# Reading a nanobody interface with FlgA

The target was FlgA, the flagellar basal body P-ring formation protein of Parvularcula, or possibly one domain of it: MGASASKIVALGIGIGLSCFSGAGAEVVAVRALPKGTVLSADMVETSKHGEATPLLGQQLRRPIYKGKPINLSDTEEPDLVERQSQVLVQFRRGGLLLTISGRALRSGGLGEQIPVLLDSRRQPLSARVVGHGTVEVGR

The starting binder was a nanobody, numbered here sequentially along its chain, with no antibody scheme applied: EVQLVESGGGQVETGGSLRLSCQASGSLYGGFRPAWFRQRPGKEREFVATIKWFDGKTTYGSSVKGRFTISRDNAKSTVYLQMNSLKPEDTAVYYCYARPYFEDSWGQGTQVTVSS

The predicted pose of the binder on its target:
Amino acid sequence: MGASASKIVALGIGIGLSCFSGAGAEVVAVRALPKGTVLSADMVETSKHGEATPLLGQQLRRPIYKGKPINLSDTEEPDLVERQSQVLVQFRRGGLLLTISGRALRSGGLGEQIPVLLDSRRQPLSARVVGHGTVEVGR
Amino acid sequence: EVQLVESGGGQVETGGSLRLSCQASGSLYGGFRPAWFRQRPGKEREFVATIKWFDGKTTYGSSVKGRFTISRDNAKSTVYLQMNSLKPEDTAVYYCYARPYFEDSWGQGTQVTVSS
Repeated sequence: MGASASKIVALGIGIGLSCFSGAGAEVVAVRALPKGTVLSADMVETSKHGEATPLLGQQLRRPIYKGKPINLSDTEEPDLVERQSQVLVQFRRGGLLLTISGRALRSGGLGEQIPVLLDSRRQPLSARVVGHGTVEVGR
Repeated sequence: EVQLVESGGGQVETGGSLRLSCQASGSLYGGFRPAWFRQRPGKEREFVATIKWFDGKTTYGSSVKGRFTISRDNAKSTVYLQMNSLKPEDTAVYYCYARPYFEDSWGQGTQVTVSS
């Protein structure tokens, strides 16, 4: 009796090291979540309140099916510019900064080059995402 | 909440080098893309560099490409900016940036001064 209980307890202790992983706790999708989904609390189920916190607000790098675990490695920082959204387009020439409204033709995260369309032009310009709803055209 | 603390700023002569550090408190796991921005005297804040947390892909502003290198140490939750071939026009307050949990997080900034 004691020897059997000790072995079982020792196995429990070993599992404790597994529970110390840096990934989010047992956080699972409550439904199918496509690539690009920005995670919110209603999309996930956890055993403890707060276990999903590191994942909330992150964007999925791949689809996650209902009931499957979601780890931090399945996520990335969300895009700062959404496809078809209005953006501020900044032009920097010497010391001059000009800001004009435009529309993003592709979503993008910080530092990414995306095509943007100014209201007065038919051809897109390539611009770099530099902030929320903000892109910069450089030389 | 993530707090960012820059260090490594200072005064250096033209052609010199400096290495900036940004220490994060809190989680930087998952798709976290930290960045450096700078604000030159009398100018708006501008993008300098960013690095993707997991794959290490880097992107630079055109004015610093080839001279500055962004890197990371995930174990220390730290992002670095190696600045080489410094010019007087690189004089600025340099800010560390990240956007965890739908909230922009900015450091307080570190001054870099490049003398002629």

Let me show you the site. FlgA offered a stretch running from helical Leu72 into a loop bearing the acidic Glu76 and Glu77, a patch formed by Leu110, Gly111, Glu112, Arg128 and Val130, and further footholds around Gly57 and His132. The starting nanobody reached the acidic loop with CDR1, covered the Leu110 patch with its framework and parts of CDR2 and CDR3, and met Gly57 and His132 with CDR3.

Every structure and outcome I describe came from computation, and none was measured in an experiment. Each design was built on, and compared with, the best sequence up to that point, which I call the parent sequence.

## CDR1 and the acidic loop

We began with R33N, in CDR1. The binder's Arg33 had lain against the target's Glu77 and Leu110, forming salt bridges with Glu77 and Glu112. So here was the deal with R33N: it was predicted to bind about as well as the parent sequence, which stayed in place. Asn33 lost the salt bridges but still touched Glu77, with a backbone hydrogen bond, and the binder's Phe54 picked up the target's Arg61. Those contacts may have offset the missing charge.

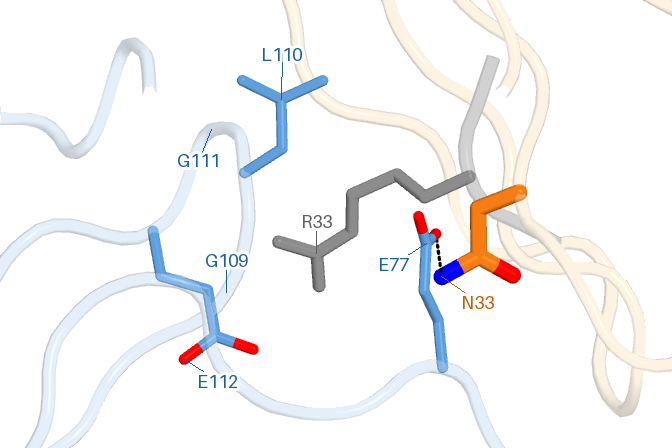
R33N, with the old side chain in gray, the new one in orange, and the target's Glu77, Leu110, Glu112 and their neighbours in blue. Only one of the repeated predictions is pictured each time, with dashes for its possible hydrogen bonds; the text follows the consensus of the predictions, so the two can differ.

G31L changed a CDR1 glycine that only grazed the target's Gln58, Leu72 and Glu77. Under G31L, predicted affinity went down, and the edit was dropped. The complex had no reliable pose, so I can only infer a cause: leucine may have crowded the acidic loop, or denied CDR1 a backbone shape that glycine allowed.

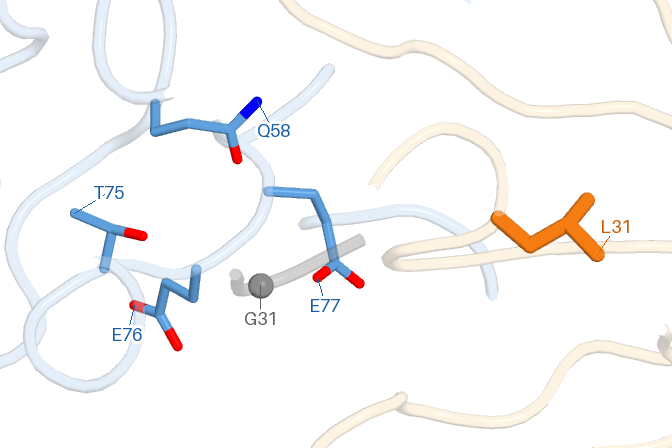
G31L laid onto the parent's pose, beside the target's Gln58, Thr75, Glu76 and Glu77.

## CDR3 and its neighbours

Next came K52R/P100H/F102I. In CDR2, Lys52 had brushed the target's Glu77; in CDR3, Pro100 had brushed Gln58, and Phe102 had rested on Val38 and Gly57. In this variant, the modelled interaction was strongly disfavoured, and we kept the parent sequence. No dependable pose emerged. Removing proline might have loosened CDR3, but the edits came together and I cannot single one out.

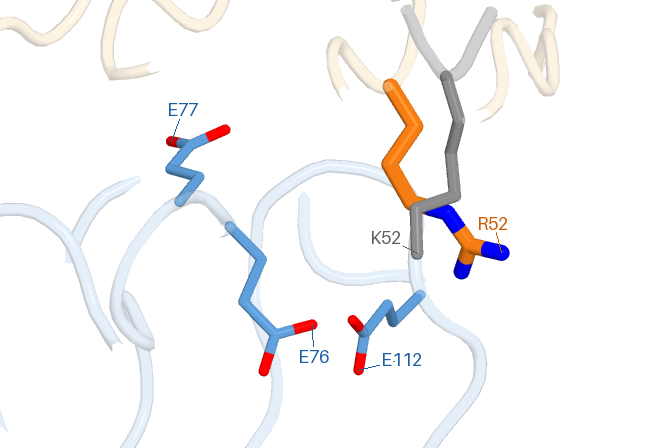
The K52R edit, near the target's Glu76, Glu77 and Glu112.

R99D/Y101L/F102I lay entirely in CDR3. Arg99 had pressed against and hydrogen-bonded to the target's His132, Tyr101 had skimmed Thr53 and Leu56, and Phe102 had sat on Val38 and Gly57. This binder was a far weaker predicted hit than the parent sequence and was set aside. Again the pose was unresolved. Aspartate might have been unwelcome so near an acidic loop, although the loss of two aromatic rings could equally have mattered.

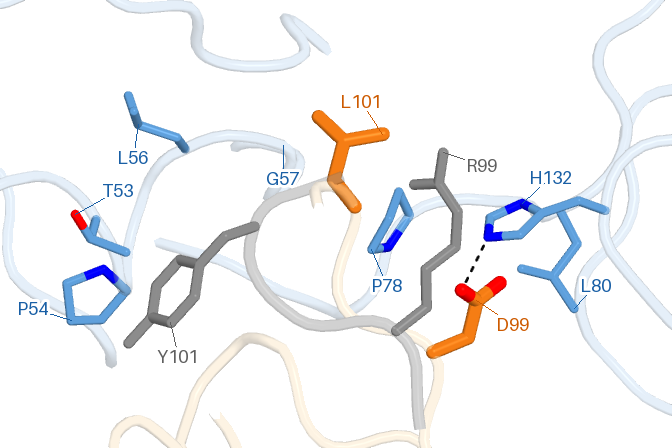
Y101L and R99D, with target residues including Thr53, Leu56, Pro78 and His132.

## Around Leu110 and Pro78

T59F enlarged a CDR2 threonine that had touched the target's Gly111 and Arg128. In this model, T59F appeared to leave the nanobody better at binding, and it became the parent sequence. Phe59 lay over Gly111 and Glu112. Nearby, the binder's Phe47 also reached Gly111, and its Tyr60 gained a backbone hydrogen bond to Arg128. A glycine leaves the target's backbone exposed, and a flat ring probably covered that surface better than threonine did.

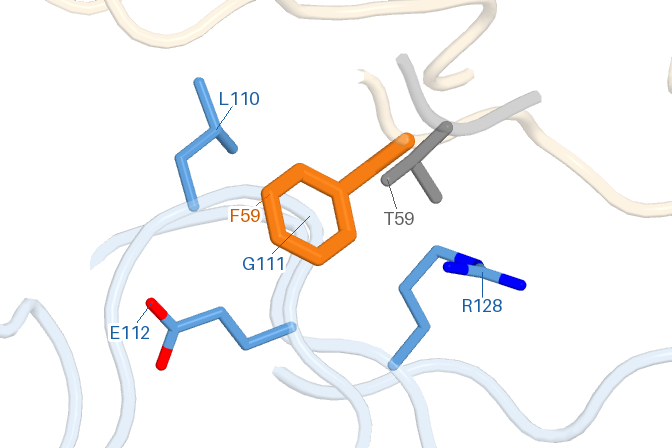
T59F against the target's Leu110, Gly111, Glu112 and Arg128.

R99Y replaced the CDR3 arginine that had leaned on and hydrogen-bonded to the target's His132. Here the prediction was for better binding, so R99Y joined T59F in the parent sequence. Tyr99 settled against the target's Pro78 and Leu80, nonpolar partners that plausibly suited a ring better than a charged group.

Notice what happened elsewhere, too. The binder's Arg33 let go of Gly109, Leu110 and Glu112 and made hydrogen bonds to Gln58 and Thr75, while its Trp53 gained a backbone hydrogen bond to Glu77. Some of the benefit may have come from this rearrangement.

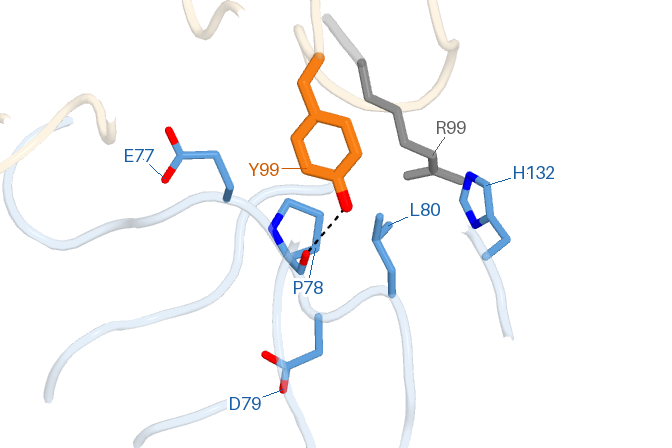
R99Y among the target's Glu77, Pro78, Asp79, Leu80 and His132.

## CDR2 and the flanking loops

R33H/W53L/F59L spanned CDR1 and CDR2. Arg33 had made hydrogen bonds to the target's Gln58 and Thr75 and a salt bridge to Glu77. Trp53 had rested on Leu72, its backbone bonded to Glu77, and Phe59 had covered Gly111 and Glu112. Under these edits, computed affinity fell sharply, and none was kept.

The pose shifted. His33 retained the bond to Gln58 but lost the Thr75 bond and the salt bridge. Both leucines kept their predecessors' packing partners, though the backbone bond to Glu77 vanished. The binder's Lys52 now paired with Glu77, but Phe54 left Arg61 and Phe102 left Gly57. Shrinking several large side chains at once may have unseated the nanobody.

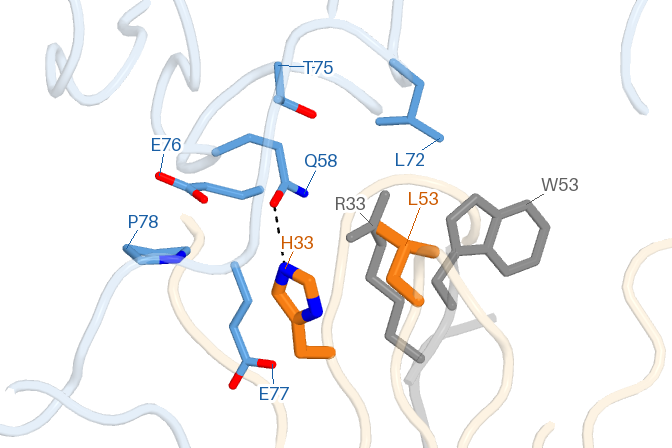
R33H and W53L, with target residues including Gln58, Leu72, Thr75 and Glu77.

W53S changed only that CDR2 tryptophan, with its ring on the target's Leu72 and its backbone bond to Glu77. With W53S, the modelled interaction was essentially unaffected, and the parent sequence kept tryptophan. Ser53 gave up Leu72, preserved the backbone bond and added a side-chain hydrogen bond to Glu77, while the binder's Phe102 lost Gly57. Apparently the large ring was dispensable when a small polar group could engage the glutamate.

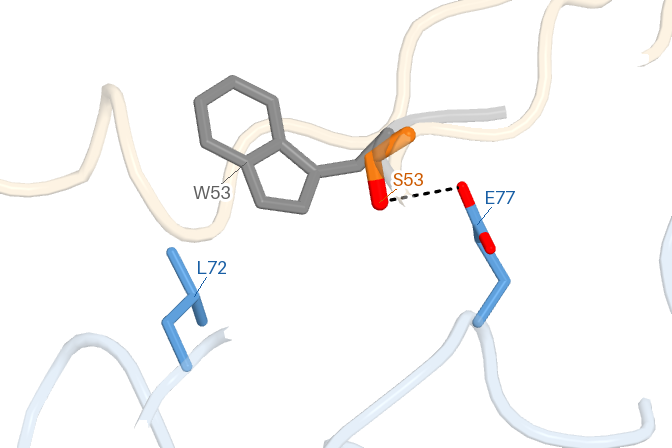
W53S beside the target's Leu72 and Glu77.

G30T/F59Y/F102R put an edit in each CDR. Gly30 had grazed the target's Pro54 and Leu72, Phe59 had covered Gly111 and Glu112, and Phe102 had lain on Leu56 and Gly57. This binder was a stronger predicted hit, and all three edits entered the parent sequence. Thr30 only skimmed Leu72, Tyr59 kept the same partners, and Arg102 had no lasting contact with FlgA. These contacts did not explain the gain, and no edit could be credited alone.

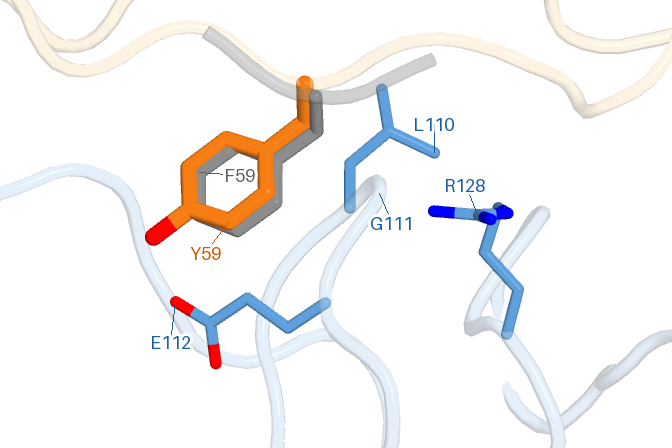
The F59Y edit over the target's Leu110, Gly111, Glu112 and Arg128.

## The rim of the interface

In S27G/P100R/D104P, CDR1's Ser27 had made no consistent target contact, while in CDR3 Pro100 had brushed the target's Gly57 and Asp104 had hydrogen-bonded to His132. In this model, the edits left the nanobody much worse at binding, and they were discarded. The pose moved: Gly27 remained out of contact, Arg100 just reached Thr53, and Pro104 lost the His132 bond. The binder's Tyr101 gained contacts with Thr53 and Leu56, evidently too little to compensate. Removing one proline and adding another may have reshaped CDR3.

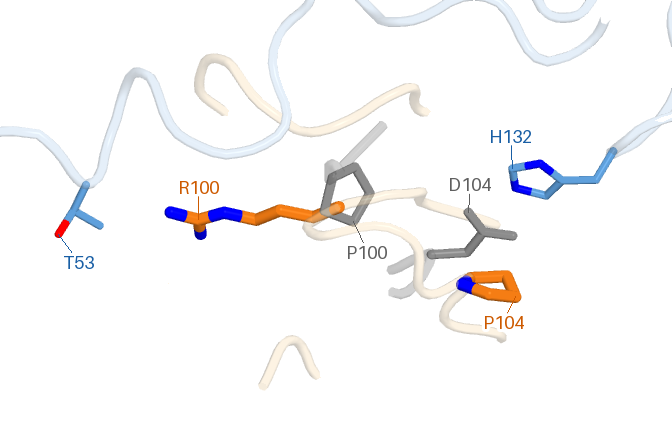
P100R and D104P, with the target's Thr53 and His132.

F32N altered a CDR1 phenylalanine that had no persistent contact with FlgA. The deal with this variant was weaker predicted binding, so Phe32 stayed. Asn32 made no steady contact either, and the binder's Lys52 actually gained a salt bridge to the target's Glu76. The contacts thus offered no explanation; perhaps the ring had supported CDR1 from within.

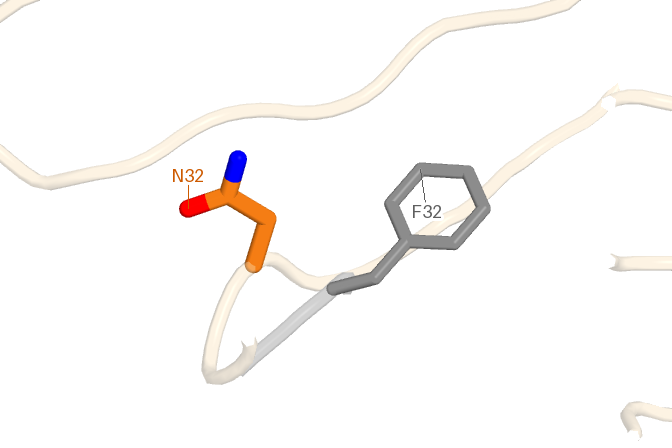
F32N, with the old binder laid onto the new pose and no target residue near enough to draw.

S27Y/G31W/Y101M put large rings into CDR1 and removed one from CDR3. Ser27 had been clear of the target, Gly31 had grazed its Leu72, and Tyr101 had skimmed Leu56 and Gly57. Under these edits, predicted affinity dropped steeply, and the parent sequence stood. The pose changed, and none of the new residues held a contact, although the binder's Arg33 gained a salt bridge to Glu77 and its Arg45 a backbone hydrogen bond to Arg92. Bulk at position 31 was a suspect, given G31L, but was not isolated here.

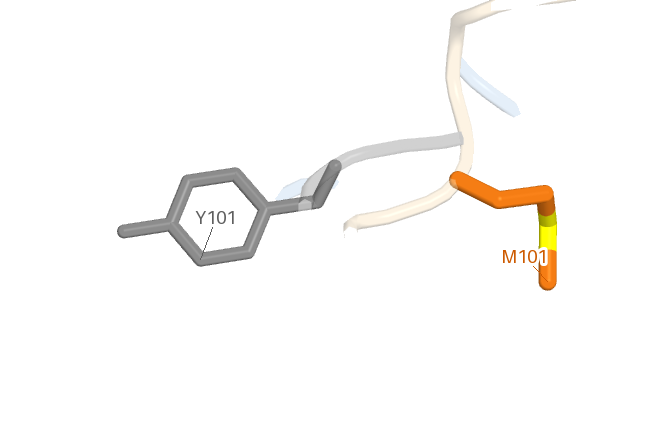
The Y101M edit, with the old binder laid onto the new pose and no target residue within drawing range.

## Ring-bearing side chains and Arg33

Y59S/Y99R/Y101R replaced three tyrosines. CDR2's Tyr59 had covered the target's Gly111 and Glu112; in CDR3, Tyr99 had nestled against Glu77, Pro78 and Leu110, and Tyr101 had brushed Leu56 and Gly57. The computed interaction was heavily disfavoured, and the design was abandoned. No trustworthy pose was found. That fitted the earlier gains from rings at positions 59 and 99, though Y101R could also have contributed.

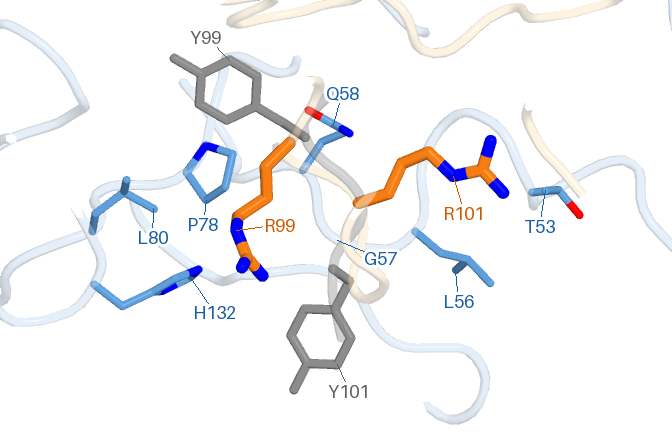
Y99R and Y101R laid onto the parent's pose, with target residues including Leu56, Gly57, Pro78 and Leu80.

R33Y took us back to CDR1, where Arg33 had lain along the target's Gln58, Thr75, Glu76 and Glu77, hydrogen-bonding to Gln58, Thr75 and the backbone of Leu72. The binder with R33Y was a far weaker predicted hit, so arginine remained. The pose could not be established. A rigid ring probably could not fit this polar niche or reproduce those bonds. Charge alone seemed an incomplete explanation, since asparagine had been tolerated, albeit in the starting sequence.

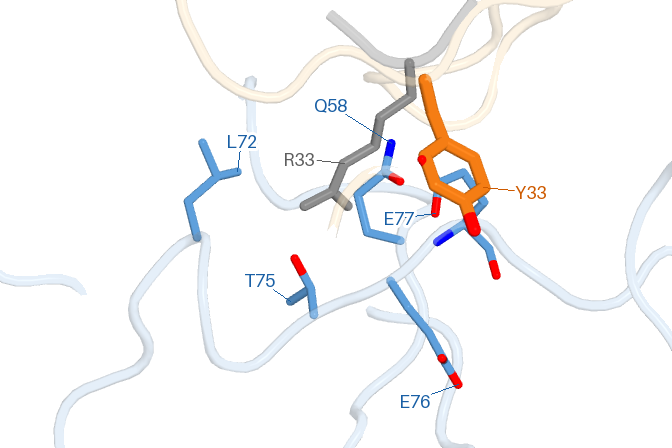
R33Y laid onto the parent's pose, among the target's Gln58, Leu72, Thr75, Glu76 and Glu77.

Y101F removed the hydroxyl from the CDR3 tyrosine that skimmed the target's Leu56 and Gly57. In this model, it left the nanobody no better or worse at binding, and the parent sequence was retained. Phe101 skimmed the same residues, while the binder's Tyr97 lost its contact with Leu110. The hydroxyl apparently contributed little.

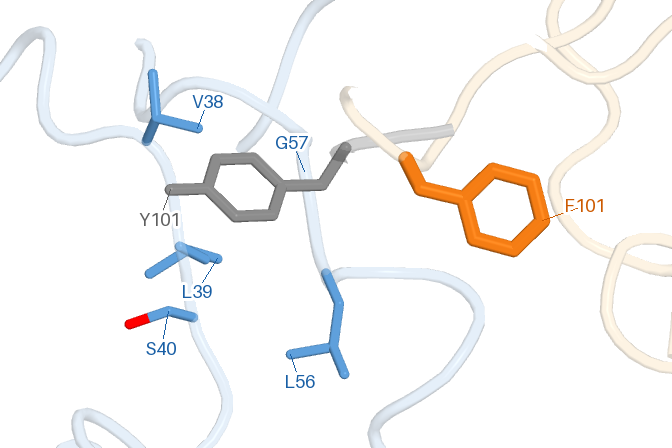
Y101F near the target's Val38, Leu39, Ser40, Leu56 and Gly57.

## What FlgA asked of a binder

The best design overall carried G30T/T59Y/R99Y/F102R. It had a confidently modelled interface and was predicted to bind far better than the starting nanobody: EVQLVESGGGQVETGGSLRLSCQASGSLYTGFRPAWFRQRPGKEREFVATIKWFDGKTYYGSSVKGRFTISRDNAKSTVYLQMNSLKPEDTAVYYCYAYPYREDSWGQGTQVTVSS

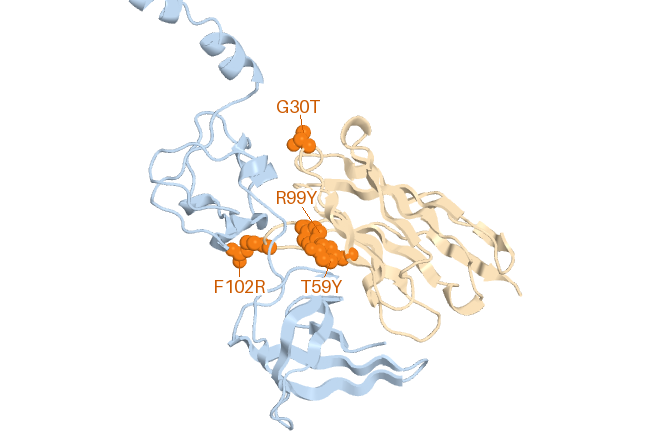
The final complex, with the target in pale blue, the binder in pale orange, and side chains that differ from the start as orange spheres.

So what did the predictions favour? Above all, aromatic rings at binder position 59, over the target's Gly111 and Glu112, and at position 99, against Glu77, Pro78 and Leu110. The binder's Phe37, Phe47, Thr50 and Tyr97 completed the cover of Leu110, though they were never varied.

Along the acidic loop, the predictions favoured a hydrogen-bonding side chain such as arginine at position 33, while position 53 accepted tryptophan or serine, both keeping a backbone bond to Glu77. The binder's Lys52 paired with Glu112 and its Asp104 bonded to His132, but neither was tested alone. Position 101 took tyrosine or phenylalanine equally well.

The predictions argued against tyrosine at 33, bulk at 31, and swapping Phe32 for asparagine, even though that residue made no steady contact. More tentatively, because those edits came only in groups, they discouraged disturbing Pro100 or Asp104, or stripping several rings at once.